The target is the YdhG-like domain-containing protein, and the binder is a nanobody, numbered sequentially along the chain shown.

Target sequence: MKKTNSKPGLKKGAPPKDVDAYLASVPPDMRAVLQKLRNTIKSAAPQAEEVISYQMPAYKYKGVLVYFAAFKNHCSLFPASKSILKIFENELKRFEASGATIHFTVEQPLPATLVRKIVKARIKQNEERHKK

Starting nanobody: QVQLAESGGGLVQPGGSLRLSCSASGGISEMMKMGWYRQAPGKQRELVASIYLINYGSTNYADSVKGRFTISRDNVEKRVYLEMNNLKPEDTAVYYCNADFFGSRYWGQGTQVTVSS

In silico complex, binder last:
């Protein structure tokens, strides 16, 4: 008996070649929000390398700074550091945030000022690690 | 801490069907990838099926199960399923749920599947 929910053997797991290709594959409303997030991250970390890692956009400067991704019903920012959620605990009260994950939506995007602060904090953490 | 719980194993005749379920609790509500592995007595644990939870759920299957098994996720509940059809005696194994979060791997306790006449 055939399954109607998916087709076995399809090559749907190929990672996008770059962030432009990633965003092209995301629904338009999420794409707009994520493009603004991307621009904010790039502005806050102009020396960071933009790559695809774990099949999602990633930003690297002396180590990983952040990742972001679209999911079916939300988006996530991954600051790659549990301490970031503690440092920005008060600013993150409106969002589902735990471990190293911050959820947001098209209807409630992350404020650019908060994203910028997170990215700059991650830069500082990575620079301190590399002085050792 | 993420905890994984499997259910749905059992004894079934060749040609029969089973549906395994895995639920995740504790810690972060999302994973990068989830899947099913199996281990038969005296053999190494092997991948059966996996599903990426980002980029809208791309899937991968071991060749030995293609066309017979289907991995899926519940969009409302944080569950992953393995629908196993046309089961064969060589599918007899302990089946383990697995999840991946940035290289950290989590395992369930396993559920026994026995295919025997």
């Amino acid at each position: 008996m055939k399954k109607t929910n998916s087709k076995p053997g399809l090559k749907k797991g190929a990672p996008p070649k770059d962030v432009d290709a990633y965003l092209a594959s995301v629904p338009p409303d999420m794409r707009a929000v994520l493009q603004k997030l991307r621009n904010t991250i790039k502005s806050a970390a102009p020396q960071a390398e933009e790559v695809i890692s774990y099949q999602m956009p990633a930003y690297k400067y002396k180590g990983v700074l952040v990742y972001f991704a679209a999911f079916k019903n939300h988006c996530s920012l991954f600051p790659a550091s549990k301490s970031i959620l503690k440092i920005f605990e008060n600013e993150l009260k409106r969002f589902e945030a735990s471990g190293a994950t911050i959820h947001f939506t098209v209807e409630q995007p992350l404020p650019a000022t908060l994203v910028r602060k997170i990215v700059k904090a991650r830069i500082k953490q990575n620079e301190e690690r590399h002085k050792k | 801490q993420v905890q994984l719980a499997e259910s749905g194993g059992g004894l079934v005749q060749p040609g029969g069907s089973l549906r395994l379920s895995c639920s995740a609790s504790g810690g972060i509500s999302e994973m990068m990838k989830m899947g099913w592995y199996r281990q038969a007595p005296g053999k190494q644990r092997e991948l059966v099926a996996s599903i990426y939870l980002i980029n809208y759920g791309s899937t991968n299957y071991a060749d030995s199960v293609k066309g017979r098994f289907t991995i899926s996720r519940d969009n409302v509940e944080k569950r992953v399923y393995l629908e196993m059809n046309n089961l064969k005696p060589e599918d007899t194994a302990v089946y383990y749920c697995n999840a991946d979060f940035f290289g950290s791997r989590y395992w369930g306790q396993g559920t026994q599947v026995t295919v025997s006449s």

Every structure, contact and binding outcome below is computed from predicted models; nothing here has been measured.

## Mutant 1: position 55

The first parent is the starting nanobody, and the replacement is asparagine 55 to aspartate, in the second binding loop (CDR2). In the parent, the Asn55 side chain hydrogen-bonds to the backbone of the target's Gln55, a residue that happens to share its number.

The predicted effect is negative, and the parent is kept. The model does not settle on a reliable placement for the mutant, so no new contacts can be read. The swap adds a negative charge at nearly unchanged size, so the charge itself is the likely problem.

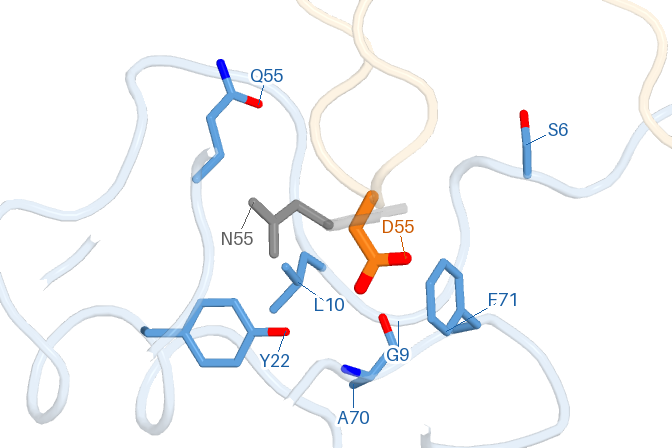
Asparagine 55 to aspartate, with the old side chain in gray, the new one in orange and target residues including Gln55, Ala70 and Phe71 in blue. These views use one predicted model apiece and draw its polar contacts as dashes; the text counts only contacts that most of the models share.

## Mutant 2: position 102

Here the replacement is phenylalanine 102 to glutamate, in the third binding loop (CDR3). The parent's Phe102 lies against the target's Tyr54, Met56, Tyr67 and Phe78, a largely hydrophobic and aromatic patch.

By the model, this mutant is less likely to bind, and the parent stays in place. Again the placement is too uncertain for contacts to be assigned. A charged side chain probably pays a penalty for being buried among such greasy neighbors, which offer it little in return.

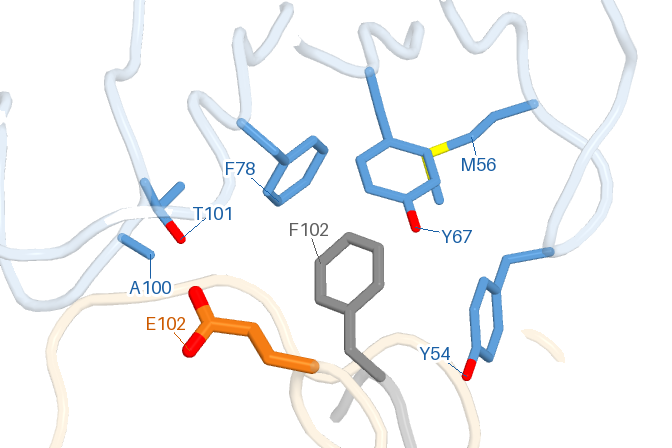
Phenylalanine 102 to glutamate, laid onto the earlier design's pose, near target residues Tyr54, Met56, Tyr67 and Phe78.

## Mutant 3: position 29

Serine 29 to threonine is a small replacement in the first binding loop (CDR1). In the parent, Ser29 makes only slight contact with the target's His103.

Predicted affinity is essentially unchanged, so the parent is not replaced. The mutant's pose is not dependable enough to show what Thr29 touches. The two residues are both small and carry a hydroxyl, which may be why the exchange matters so little.

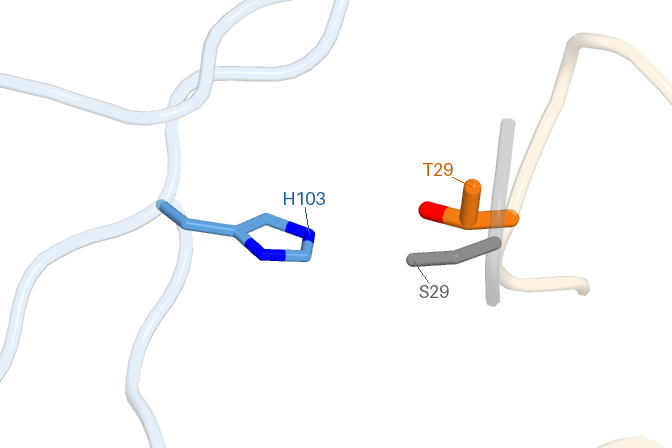
Serine 29 to threonine, beside target residue His103.

## Mutant 4: positions 54 and 58

Two replacements in CDR2 are made together: isoleucine 54 to threonine and serine 58 to tyrosine. In the parent, Ile54 rests against the target's Gln55 and Phe71, while Ser58 sits against Lys12.

By the score, the mutant is neither superior nor inferior to any meaningful degree, and the parent remains. Neither new side chain can be placed with confidence. The pair could be two neutral changes or two opposing ones; the model gives no way to separate them.

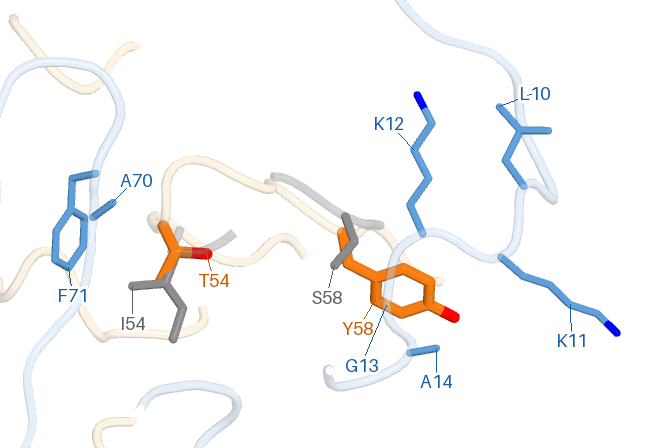
Isoleucine 54 to threonine and serine 58 to tyrosine, laid onto the earlier design's pose, near target residues Lys11, Lys12, Ala70 and Phe71.

## Mutant 5: positions 56 and 59

This mutant combines tyrosine 56 to isoleucine with threonine 59 to aspartate, both in CDR2. The parent's Tyr56 only grazes the target's Ser25, and Thr59 has no consistent target contact.

The mutant is inferior by the score, and the parent is retained. Its contacts are not resolved reliably. One replacement removes an aromatic ring and a hydroxyl, the other introduces a negative charge, and the loss cannot be assigned to either one.

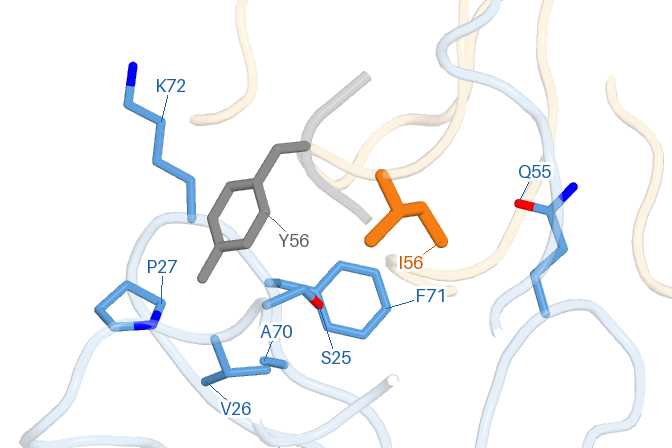
Tyrosine 56 to isoleucine, laid onto the earlier design's pose, near target residues Ser25, Pro27, Gln55 and Phe71.

## Mutant 6: position 58

Position 58 is revisited alone, with serine 58 to threonine. As before, the parent's Ser58 sits against the target's Lys12.

Predicted affinity increases by a large margin, and this mutant becomes the new parent. Thr58 now hydrogen-bonds to the target's Gln55, and the whole binder settles into a shifted pose. Ile54 gains Met56, and Asn55 now contacts Gln55 and hydrogen-bonds to the backbone of Tyr54. In exchange, Glu30 gives up Phe71 and its hydrogen bond to His74, and Met32 gives up Met56. Threonine keeps the hydroxyl and adds a methyl group, which may suit this site, though the shift makes it hard to credit the local contact alone.

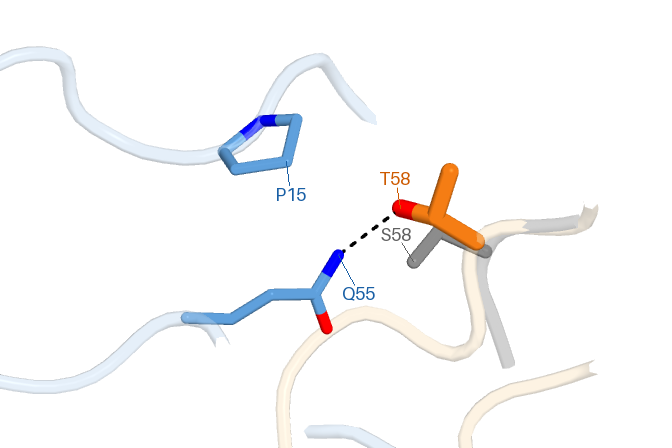
Serine 58 to threonine, with the old binder laid onto the new pose, near target residues Pro15 and Gln55.

## Mutant 7: position 56

Tyrosine 56 to phenylalanine removes a single hydroxyl. In the shifted pose of the new parent, Tyr56 is much busier than before: it lies against the target's Lys11, Pro15, Pro16 and Gln55, and its backbone hydrogen-bonds to Gln55.

The predicted effect is strongly negative, and the Thr58 parent carries on. Phe56 makes only slight contact with Ser25, and the pose moves again. Glu30 regains Phe71, His74 and Ser76, but Asn55 loses its contacts with Tyr54 and Gln55, and Asp100 loses a hydrogen bond to Tyr54. The lost hydroxyl may matter, but the contacts do not show it bonding to the target, so the size of the drop is not fully explained.

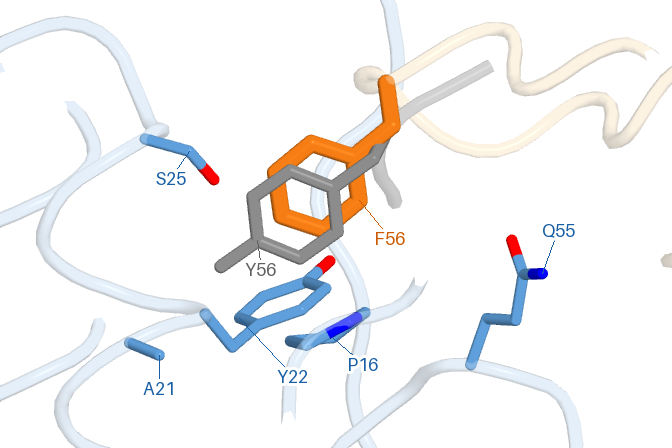
Tyrosine 56 to phenylalanine, with the old binder laid onto the new pose, near target residues Pro16, Tyr22, Ser25 and Gln55.

## Mutant 8: positions 101 and 103

Two CDR3 replacements come together: phenylalanine 101 to tyrosine and glycine 103 to leucine. In the parent, Phe101 lies against the target's Ala100, and the Gly103 backbone hydrogen-bonds to Tyr54.

This mutant is less likely to bind, by the model, and the parent is unchanged. Tyr101 gains a hydrogen bond to the backbone of Ala100, but Leu103 loses the bond to Tyr54 and only skims Ala80. The pose shifts, and neighboring Phe102 leaves Tyr54 and Met56 for Ala100. A bulky side chain in place of glycine may disturb the loop, but the pairing leaves the blame open.

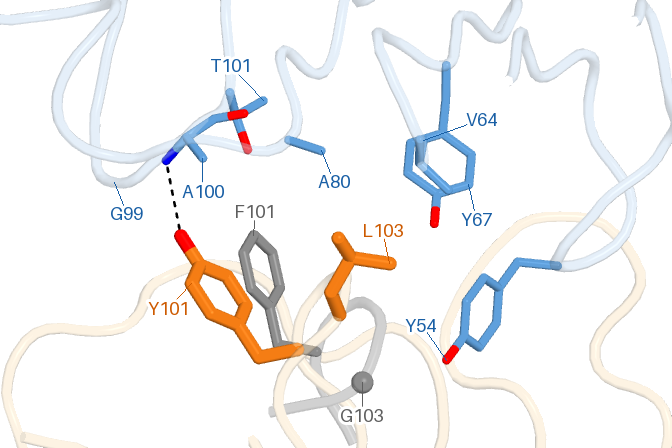
Phenylalanine 101 to tyrosine and glycine 103 to leucine, near target residues Tyr54, Tyr67, Ala80 and Ala100.

## Mutant 9: position 102

The replacement is phenylalanine 102 to leucine. In the parent, Phe102 contacts the target's Tyr54, Met56, Tyr67 and Phe78.

By the score, the mutant is superior, and it becomes the parent. Leu102 keeps Tyr54, Tyr67 and Phe78 but releases Met56, which Met32 now contacts instead; Ile54 loses its own contact with Met56. A smaller side chain that is still hydrophobic probably fits this patch while leaving room for a neighbor.

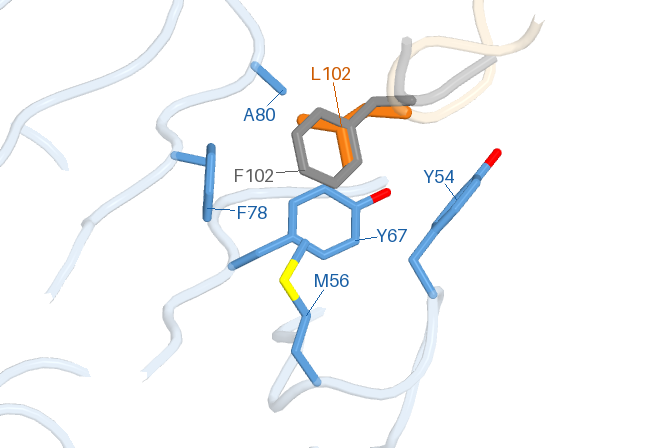
Phenylalanine 102 to leucine, near target residues Tyr54, Met56, Tyr67 and Phe78.

## Mutant 10: position 54

Isoleucine 54 to proline is tested alone. In the current parent, Ile54 makes only light contact with the target's Leu10 and Gln55.

Predicted affinity decreases sharply, and the parent holds. No trustworthy placement emerges for Pro54. So little contact is at stake that its loss hardly accounts for the result; proline's rigidity may instead upset the shape of the loop.

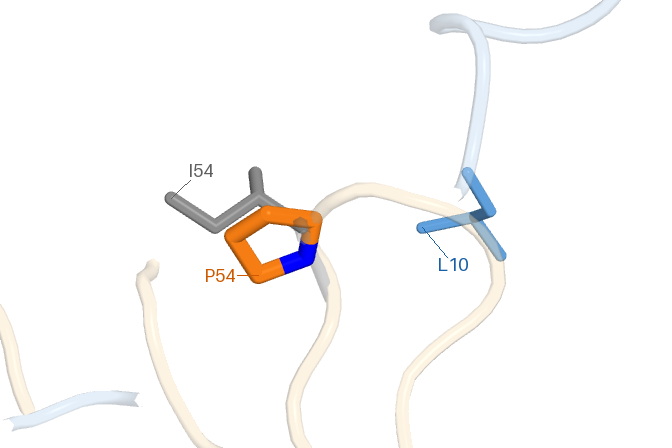
Isoleucine 54 to proline, laid onto the earlier design's pose, near target residue Leu10.

## Mutant 11: positions 32 and 55

This mutant joins methionine 32 to leucine, in CDR1, with asparagine 55 to leucine, in CDR2. The parent's Met32 lies against the target's Tyr54, Met56 and Phe78. Asn55 hydrogen-bonds through its side chain to the backbone of Tyr54, and backbone to backbone with Lys11.

The predicted effect is positive, and the double mutant becomes the parent. Leu32 keeps all three of Met32's contacts. Leu55 moves onto Pro27, Ala70 and Phe71, with a backbone-to-backbone hydrogen bond to Ala70. The pose shifts as well: Ile54 gains Gln55 and Met56, Glu30 gains Thr101, and Tyr56 loses Lys11, Lys12 and Ala14. New hydrophobic contact at position 55 is a plausible source of the gain, but neither replacement is tested alone.

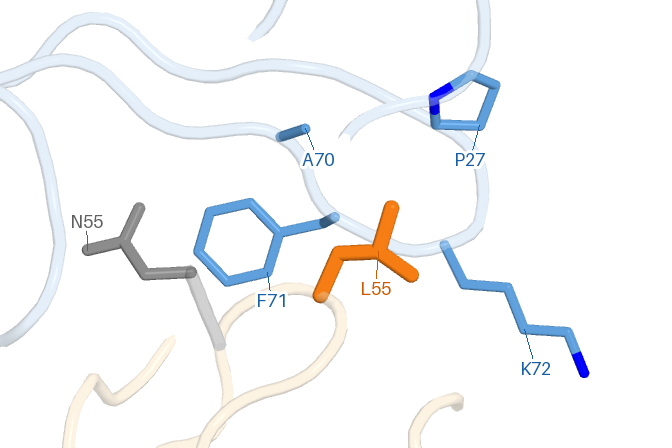
Asparagine 55 to leucine, with the old binder laid onto the new pose, near target residues Pro27, Ala70, Phe71 and Lys72.

## Mutant 12: position 30

Glutamate 30 to serine changes a central CDR1 residue. In the parent, Glu30 lies against the target's Phe71, Phe78 and Thr101 and hydrogen-bonds to His74, Ser76 and His103.

The mutant is inferior by the score, so Glu30 stays. Ser30 makes only faint contact with Phe71, Thr101 and His103, and all three hydrogen bonds vanish. Serine is probably too short to replace glutamate's reach, and it lacks the charge.

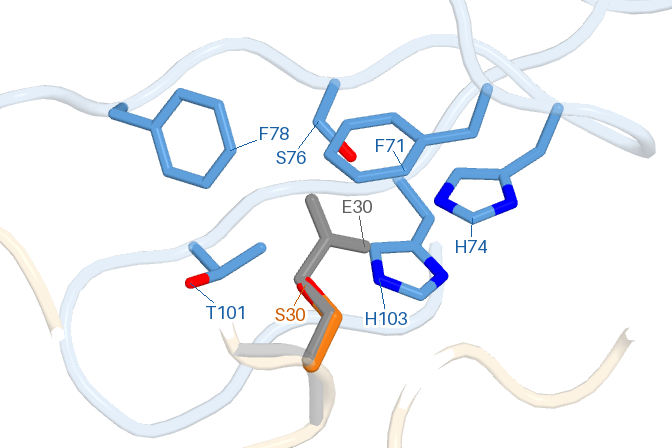
Glutamate 30 to serine, near target residues Phe71, His74, Ser76 and His103.

## Mutant 13: positions 30 and 54

Glutamate 30 to serine is now combined with isoleucine 54 to proline. The parent's Glu30 has the contacts just described, while Ile54 lies against the target's Gln55, Met56, Ala69 and Phe71.

This pair is less likely to bind, by the model, and the parent is kept. Ser30 again loses the hydrogen bonds, and Pro54 retains only Ala69 and Phe71. Leu55 picks up Lys72, but Asp100 loses Tyr54. Lost polar and hydrophobic contacts both fit the decline, in unknown shares.

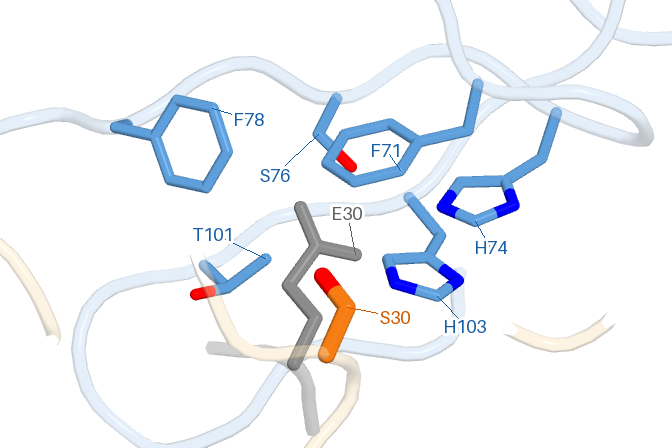
Glutamate 30 to serine in the double mutant, near target residues Phe71, His74, Ser76 and His103.

## Mutant 14: positions 54 and 101

Isoleucine 54 to proline is paired this time with phenylalanine 101 to leucine. The parent's Ile54 touches the target's Gln55, Met56, Ala69 and Phe71; Phe101 touches Phe78 and Ala100.

Predicted affinity decreases, and the parent stands. Pro54 keeps only Phe71, and Leu101 keeps only Phe78. Tyr52 and Leu102 each gain a contact, but the backbones of Thr58 and Gly103 lose their hydrogen bonds to Gln55 and Tyr54. Reduced hydrophobic contact at both positions is consistent with the result, without singling out either.

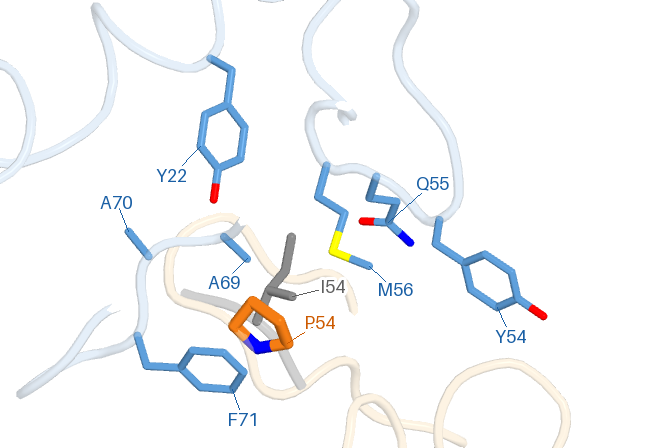
Isoleucine 54 to proline in the double mutant, near target residues Gln55, Met56, Ala69 and Phe71.

## Mutant 15: position 32

The replacement is leucine 32 to tyrosine. The parent's Leu32 lies against the target's Tyr54, Met56 and Phe78.

The predicted effect is strongly negative, and the parent is retained. Tyr32 keeps Tyr54 and Met56 but loses Phe78. Leu102 gains Met56 and Phe78, while Thr58 loses Gly13 and Ala14, and Asp100 loses its hydrogen bond to Tyr54. The larger, more polar side chain probably fits poorly in this compact hydrophobic spot.

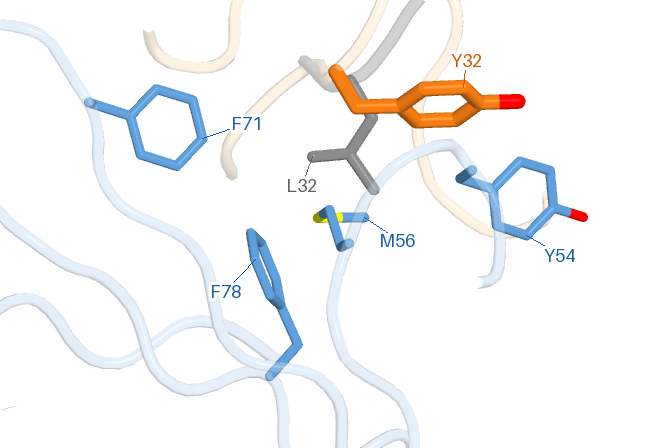
Leucine 32 to tyrosine, near target residues Tyr54, Met56, Phe71 and Phe78.

## The best design and what the target favors

The best design is the parent that enters mutant 15. It carries serine 58 to threonine, phenylalanine 102 to leucine, methionine 32 to leucine and asparagine 55 to leucine, and by the score it is far superior to the starting nanobody. Its modelled interface earns only moderate confidence.

Final sequence: QVQLAESGGGLVQPGGSLRLSCSASGGISEMLKMGWYRQAPGKQRELVASIYLILYGTTNYADSVKGRFTISRDNVEKRVYLEMNNLKPEDTAVYYCNADFLGSRYWGQGTQVTVSS

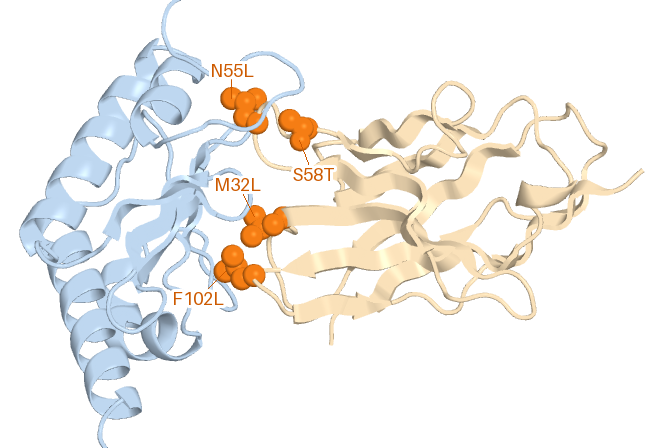
The whole final complex, with the target in pale blue, the binder in pale orange and the side chains that differ from the start as orange spheres.

The predictions favor a binder that sets compact hydrophobic side chains against the target's Tyr54, Met56, Tyr67, Phe71 and Phe78. At position 102, leucine is preferred to phenylalanine, and glutamate is disfavored. At position 32, leucine is strongly preferred to tyrosine; its advantage over methionine is less certain, because that change comes with leucine 55. Leucine 55 itself belongs to a favorable pair, whereas aspartate there is unfavorable in the starting design.

Polar groups matter in specific places. Glutamate 30 suits the target's His74, Ser76 and His103, and serine is a poor substitute. Threonine 58 is strongly favored over serine, with Gln55 as its modelled partner. Tyrosine 56 is best left alone, even though its contacts do not fully explain why.

Proline at position 54 is to be avoided: it is unfavorable alone and in both pairs tested. Isoleucine is the safer choice, while threonine there is seen only in a neutral pair. Phenylalanine 101 and glycine 103 also look worth keeping, but more tentatively, since their replacements are tested only in combination.